Designing an antibody against an acyl carrier protein

A largely helical surface that mixes small nonpolar side chains with carboxylates, amides and hydroxyls poses a chemical problem: a binder must cover the nonpolar parts while compensating any polar group it takes out of water. The site considered here lay on the actinorhodin polyketide synthase acyl carrier protein of Catellatospora, and the binder was an antibody Fv. All structures and binding outcomes were computed predictions, and none was measured.

Target sequence: MSTMSEFTIEDVRRVLRDVAGASSVDLDGDISQTSFADLGYDSLALLETTARLQRDLSIKLPDDAVLAIRTPAQLIDLVGTARSVRS

Starting Fv: VH: EVQLVQSGAELKKPGESLKISCKASGYTFLVVWMVWVRQMPGEGLEWMGSIYVVLSVTRYSLSFEGRVTFSVDKSTTTAYLQWSSLKVSDSAIYYCARKEDYLRKDSALDPWGQGTLVTVSS VL: DIVMTQSPSSLSASVGDRVTITCRASQSISNKLNWYQQKPGKAPKVLIYAASSRQSGIPSRFSGSGSGSHFTLTISSLQPEDFATYYCQEYSNKDSLTFGQGTKVEIK

The two are predicted to dock like this:
């Protein structure tokens, strides 16, 4: 009955802006292949980001998956794939 | 350096089961897709399907859905391709390959395993 | 379902020739197109990704072009090691991949 909207780079930008961290980071460019570390987000910020996504999207991400992602592109693949399993 | 090493050639009879392996060596295999490709003798490359390693989520081509099973063992960094009942028409070379993600502009199938020759004859 | 059609199926050429291989998608795939080279008894090797970007270590005589539904691979001056079969492959979505049927390049 329901259709699942695609999780996109703009969704990543939105969540990263909400998380405490580097306020001077330019998120408007092509960031999909830039590491979170290079965007100014440390491990704690990434854990918060993924915890928010799990709640907001009602998905479960294994700890080893969360610890393995390095870039927005990887996060998009992970979240999108996890959502497809739930539908 | 990341390498994919496949199990050795197989000589089987119709109706037998088979499980072939693709072992990854290197350090990162969780947030990747492992892709299986068939090449029948003298023919081109044919996508069989893919598995997202960290979540064990599978995508099968229509031609192969219900005919094969993909699986992974994260602790040994090994992907598996399995038949429950082989046919003579399954005789082919089977490759595994890695795809890092779909958004990366350099997201080709790389590396490839060396291939596993499966021969099924009565 | 996306159908990828390569042309020609085979060709004969001499060392030094310019070779052009085309690949057509049944629907637009933007620039989500890779080119591979396969020699007999070996696994395929990536040449071009994202329609036009050369993979690291690939000689400059290989170039790719096109977008949407029409793509070309050009070898500007064929070398002896270039006799192989070439495949295009689309990756426009994560649910499927499709290879072209291949183009065999043989020595004349």
């Amino acid at each position: 009955m329901s259709t699942m909207s695609e999780f996109t780079i703009e969704d990543v930008r939105r969540v990263l802006r909400d998380v405490a961290g580097a306020s001077s980071v330019d998120l408007d460019g092509d960031i999909s292949q830039t590491s979170f570390a290079d965007l100014g987000y440390d491990s704690l910020a990434l854990l918060e980001t993924t915890a928010r996504l799990q709640r907001d999207l009602s998905i479960k991400l294994p700890d080893d998956a969360v610890l393995a992602i390095r870039t927005p592109a990887q996060l998009i693949d992970l979240v999108g794939t996890a959502r497809s399993v739930r539908s | 350096e990341v390498q994919l090493v496949q199990s050795g050639a197989e000589l089987k009879k119709p109706g037998e089961s088979l499980k072939i392996s693709c072992k990854a060596s290197g350090y990162t295999f969780l947030v990747v897709w492992m892709v299986w490709v068939r090449q029948m003798p003298g023919e081109g490359l044919e996508w069989m399907g893919s598995i997202y390693v960290v979540l064990s989520v599978t995508r099968y081509s229509l031609s192969f859905e219900g005919r094969v099973t993909f699986s992974v063992d994260k602790s040994t960094t090994t992907a598996y391709l399995q038949w429950s009942s082989l046919k003579v028409s399954d005789s082919a070379i089977y490759y595994c390959a890695r795809k890092e993600d779909y958004l990366r502009k350099d997201s080709a199938l790389d590396p490839w395993g060396q291939g596993t020759l499966v021969t099924v004859s009565s | 379902d996306i159908v990828m059609t390569q042309s020609p199926s085979s060709l004969s050429a001499s060392v030094g020739d310019r070779v052009t291989i085309t690949c057509r998608a049944s629907q637009s795939i933007s620039n989500k197109l890779n080119w591979y080279q396969q020699k007999p008894g070996k696994a395929p090797k990536v040449l071009i990704y994202a329609a036009s970007s050369r993979q690291s270590g690939i000689p400059s005589r290989f170039s790719g072009s096109g977008s949407g539904s029409h793509f070309t691979l050009t070898i500007s001056s064929l070398q002896p090691e270039d006799f192989a079969t070439y495949y295009c492959q689309e990756y426009s979505n994560k649910d499927s991949l499709t290879f072209g049927q291949g183009t065999k390049v043989e020595i004349k």

Binder residues carry the prefix VH or VL and are numbered sequentially along each chain; unprefixed residues belong to the target. Each mutant was built on and compared with the best design so far, called the template.

1. The first mutant was VH V31I + VH D101L. The valine had rested against A68 and Q74, while the aspartate touched A73 and lay near the like charge of D77. In summary, predicted binding went up, and this became the template. The isoleucine added A65 and I69, the leucine covered A73, Q74 and D77, and VH Y52 gained a hydrogen bond to D77. Fuller packing and relief of repulsion were both plausible causes, though they could not be separated.

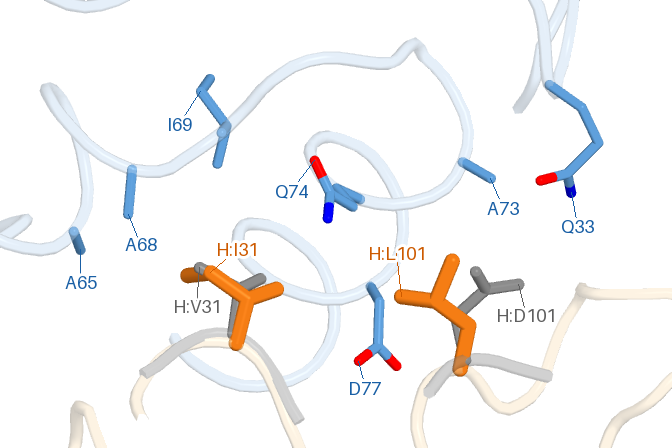
VH V31I + VH D101L near A65, I69, A73 and D77, with old side chains gray, new ones orange and target residues blue. Each close-up shows one of several predicted models, with close polar atoms joined by dashes; the text follows the consensus of the predictions, so the two can differ.

2. VH Y52H replaced a CDR-H2 tyrosine that hydrogen-bonded to D77 and lay across D77, L78 and T81. The change hurt predicted binding severely. No reliable bound arrangement emerged, perhaps because the smaller, more polar ring could not cover this stretch of helix.

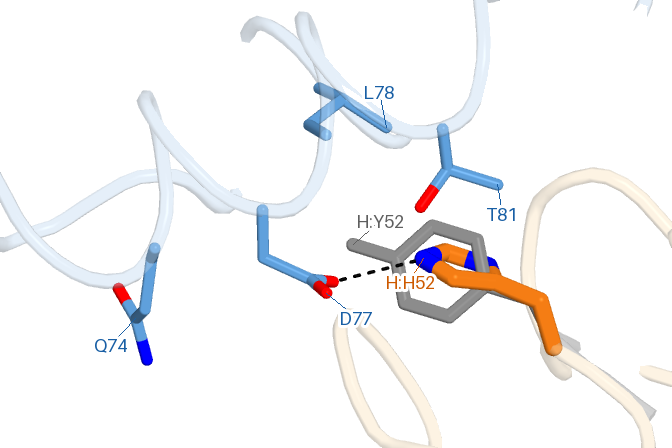
VH Y52H beside D77, L78 and T81.

3. VH Y52N + VH L55Q changed the same tyrosine along with a leucine nestled among P62, L78, T81 and A82. For modelled binding, the pair was very harmful. The antibody could not be placed with confidence. Two amides probably made poor partners for the nonpolar surface around L78, although the share of each was unknown.

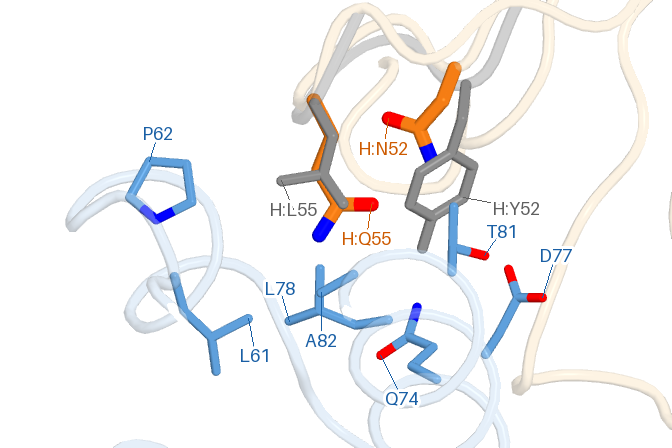
VH Y52N + VH L55Q overlaid on the template's pose, near P62, L78, T81 and A82.

4. VH Y52D + VH E100D made the tyrosine position acidic and shortened a CDR-H3 glutamate that only grazed Q74 and D77. The thing to know about this pair is that it greatly weakened the predicted interaction. There was no trustworthy complex to inspect, but losing the ring and putting a carboxylate near D77 were likely liabilities.

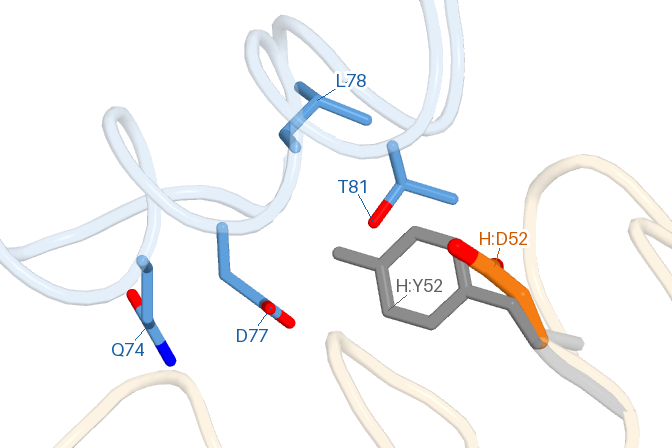
VH Y52D overlaid on the template's pose, near D77, L78 and T81.

5. VH R104Y exchanged a CDR-H3 arginine that hydrogen-bonded to Q33. The direction of predicted binding was upward, and the mutation joined the template. The tyrosine settled against I9, S32, A73 and I76, suggesting that this partly nonpolar patch suited a ring better than a charge. VH K105 now touched Q33, and the backbone of VH Y102 bonded to D77, while VH Y52 lost its contacts with D77.

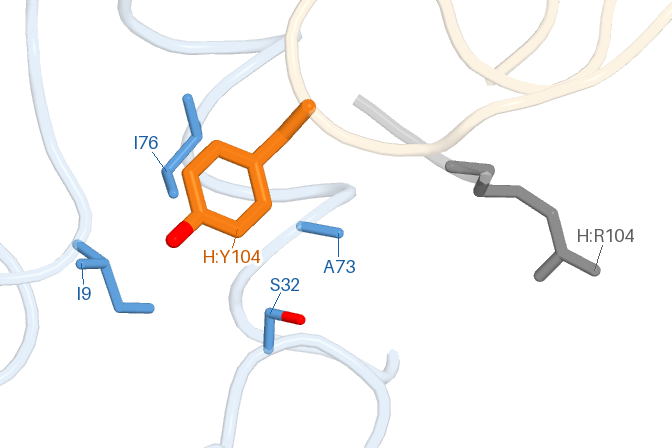
VH R104Y among I9, S32, A73 and I76, with the old binder overlaid on the new pose.

6. VH V54W enlarged a CDR-H2 valine that sat against D64 and A65. The change badly hurt computed binding. No dependable pose was found, possibly because an indole needed more room than this end of the helix offered.

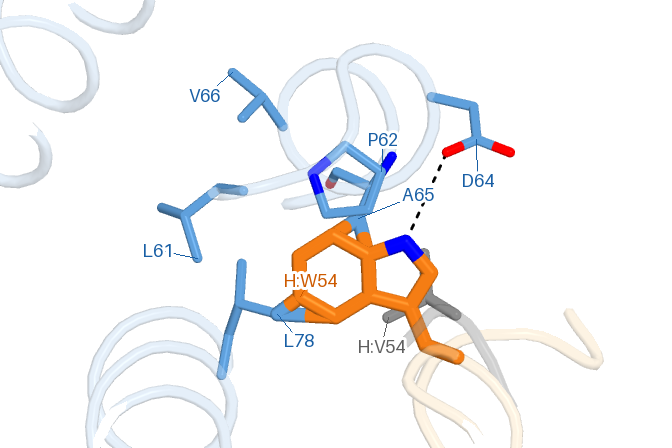
VH V54W near P62, D64 and A65.

7. VH Y52N + VL D95W altered the tyrosine, now touching L78 and T81 and bonded to the L78 backbone, and a CDR-L3 aspartate with no lasting target contact. For predicted binding, the combination was harmful. The asparagine retained only T81, while the tryptophan reached S84. Losing L78 probably outweighed anything the new contact supplied.

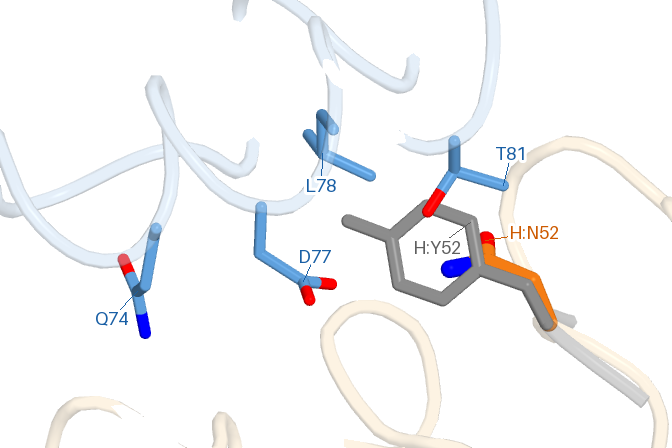
VH Y52N beside D77, L78 and T81.

8. VH F29N replaced a CDR-H1 phenylalanine that had no consistent contact with the target. The main point is that it weakened the modelled interaction, so the template stood. The asparagine merely brushed A68 and Q74. VH Y52 regained its bond to D77, but VH L30 lost A68 and VH V54 lost D64, so the cost may have come from shifts in nearby packing.

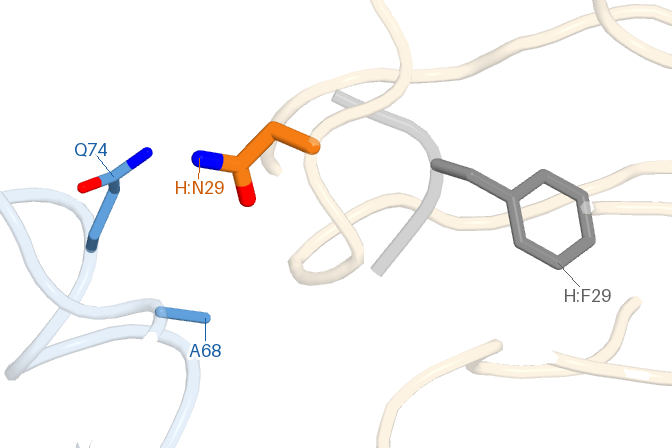
VH F29N near A68 and Q74, with the old binder overlaid on the new pose.

9. VH T58I + VH R59N changed two CDR-H2 neighbours, a threonine without steady target contact and an arginine hydrogen-bonded to S84. In summary, predicted binding stayed about level, and the pair was not carried forward. Neither new residue engaged the target, while VH L103 picked up G80. The S84 bond seemed either dispensable or readily offset.

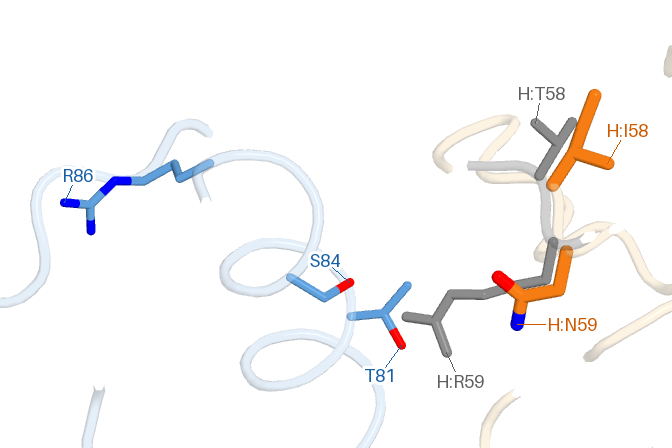
VH T58I + VH R59N near T81, S84 and R86.

10. VH Y52R + VH K105Y replaced the tyrosine over L78 and T81 and the CDR-H3 lysine against Q33. The change hurt expected binding greatly, and no credible complex resulted. Arginine might have paired with D77, but it presumably could not reproduce the ring's fit. The lysine mutation may also have contributed.

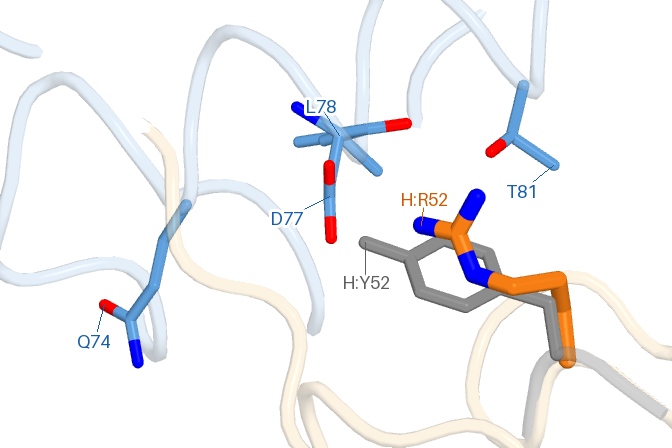
VH Y52R overlaid on the template's pose, near D77, L78 and T81.

11. VH L101N + VL D95W changed the leucine lying on A73, Q74 and D77, together with the unengaged light-chain aspartate. For predicted binding, this was beneficial, and both mutations entered the template. The asparagine hydrogen-bonded to the A73 backbone and still touched D77, while the tryptophan met S84. Elsewhere, VH L103 reached G80, VH K105 bonded to Q33 and VL K94 touched E6, although VH Y104 lost A73. A neutral hydrogen-bonding group and a broader light-chain footprint could each have helped, but neither mutation was tested alone.

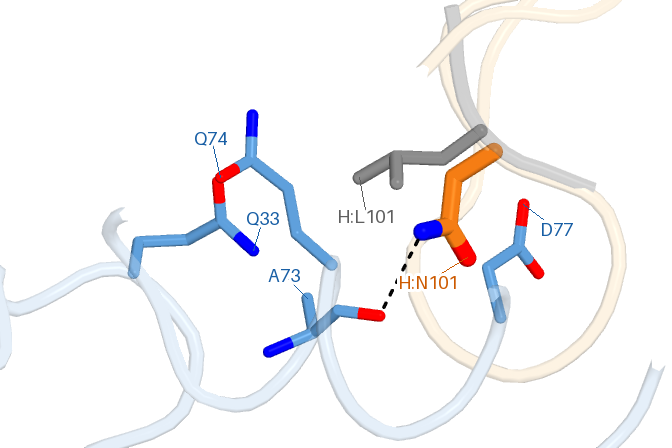
VH L101N beside A73, Q74 and D77.

12. VH L30M substituted a CDR-H1 leucine that leaned on D64 and A68. What matters here is that it weakened the computed interaction. Methionine kept both partners, and VH Y52 gained a bond to D77. However, VH I31 lost A65, and VH W33 lost both its T81 contact and a hydrogen bond it had been making to D77. The longer, more flexible chain may have changed how the loop was seated.

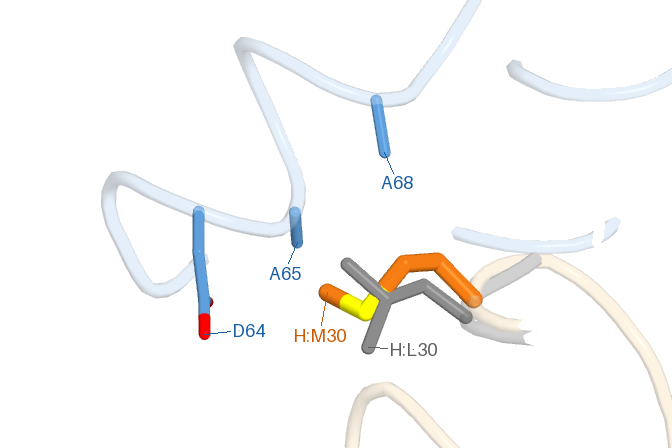
VH L30M beside D64, A65 and A68.

13. VH F29N was tried again on the current template, where the phenylalanine still made no stable target contact. Predicted binding moved upward, and the mutation was kept. The asparagine skimmed A68, R70 and Q74. The two packing contacts lost in mutant 8 were lost again, as was that of VH L55 with T81, but VH Y104 recovered A73 and VL W95 hydrogen-bonded to T81. That tryptophan had been absent from mutant 8, which might explain why one mutation gave opposite results in two backgrounds.

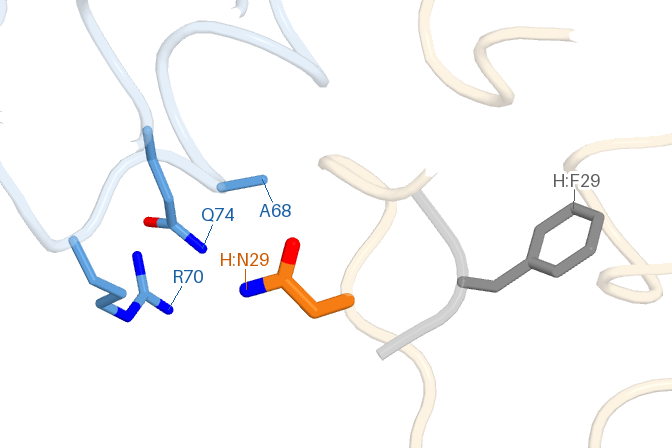
VH F29N near A68, R70 and Q74, with the old binder overlaid on the new pose.

14. VH L55Q + VH L103K made two leucines polar. The first had touched P62, L78 and A82; the second lay on D77 and G80 and bonded to D77 through its backbone. The change hurt predicted binding sharply, leaving no convincing pose. Lost nonpolar packing was a likely cause, consistent with mutant 3, although VH L55Q was isolated in neither.

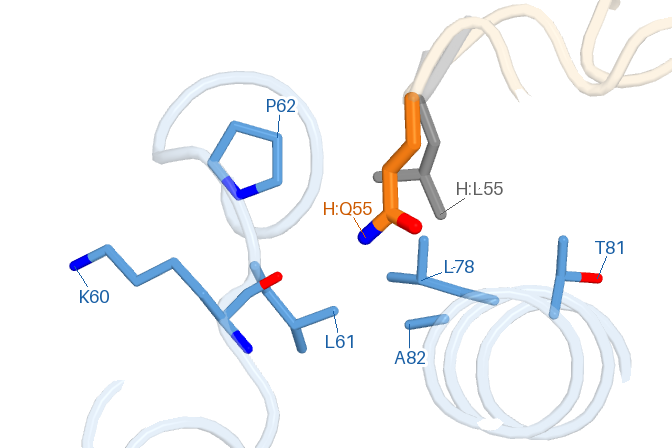
VH L55Q overlaid on the template's pose, near P62, L78 and A82.

15. VH E100D, now alone, shortened the glutamate that lightly brushed D77. For modelled binding, it was harmful. The aspartate made no persistent target contact. VH W33 lost its D77 bond and T81 packing, and VH R59 lost its S84 bond, though VH Y52 regained D77. The glutamate may therefore have served mainly to position other binder residues.

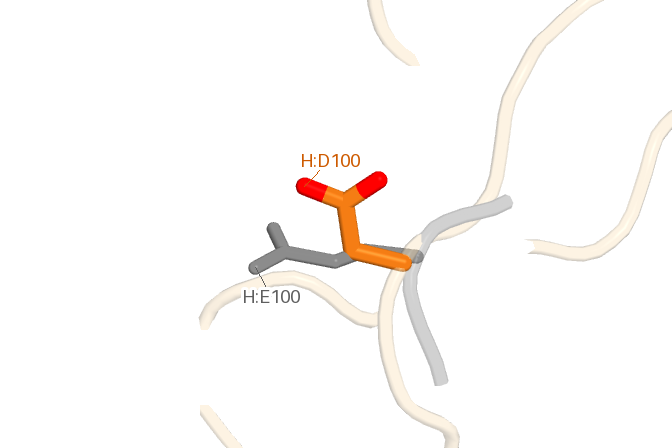
VH E100D, with no target residue close enough to be drawn.

16. VH Y102W + VH L103F enlarged two CDR-H3 residues whose backbones bonded to D77, the leucine also resting on D77 and G80. The point to retain is that the pair weakened the predicted interaction. Both backbone bonds survived, the phenylalanine added T81, and VH Y52 touched D77. However, VL W95 lost its bond to T81 and VH L30 lost D64, so the added bulk may have displaced more useful contacts.

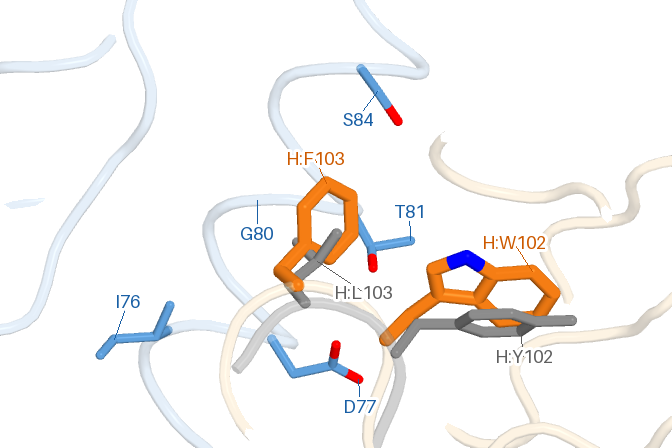
VH Y102W + VH L103F near D77, G80 and T81.

The best design was mutant 13, predicted to bind far better than the starting Fv. It carried VH F29N + VH V31I + VH D101N + VH R104Y + VL D95W.

Final Fv: VH: EVQLVQSGAELKKPGESLKISCKASGYTNLIVWMVWVRQMPGEGLEWMGSIYVVLSVTRYSLSFEGRVTFSVDKSTTTAYLQWSSLKVSDSAIYYCARKENYLYKDSALDPWGQGTLVTVSS VL: DIVMTQSPSSLSASVGDRVTITCRASQSISNKLNWYQQKPGKAPKVLIYAASSRQSGIPSRFSGSGSGSHFTLTISSLQPEDFATYYCQEYSNKWSLTFGQGTKVEIK

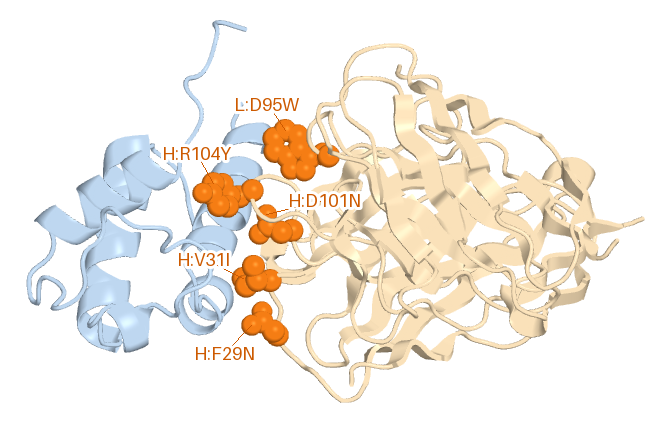
The whole final complex, with the target pale blue, the binder pale orange and side chains that differ from the start as orange spheres.

The predictions favored a nonpolar centre, with tyrosine at VH 52 over L78 and T81 and leucine at VH 55 against P62, L78 and A82. Around it they favored aliphatic residues of moderate size, namely VH L30, VH I31, VH V54 and VH L103, and a tyrosine at VH 104 for the patch around I9 and I76.

D77 was best met by neutral hydrogen-bond donors, from VH W33 and the backbones of VH Y102 and VH L103, with an uncharged residue at VH 101 alongside. At the rim, the best model placed VL W95 on T81 and S84 and formed salt bridges from VH K74 to D64 and from VL K94 to E6, though neither lysine was varied.

The predictions argued against replacing VH Y52, shortening VH E100, putting methionine at VH 30 or tryptophan at VH 54, enlarging VH 102 and VH 103 together, or making VH 55 and VH 103 both polar. They favored asparagine at VH 29 only once VH N101 and VL W95 were in place.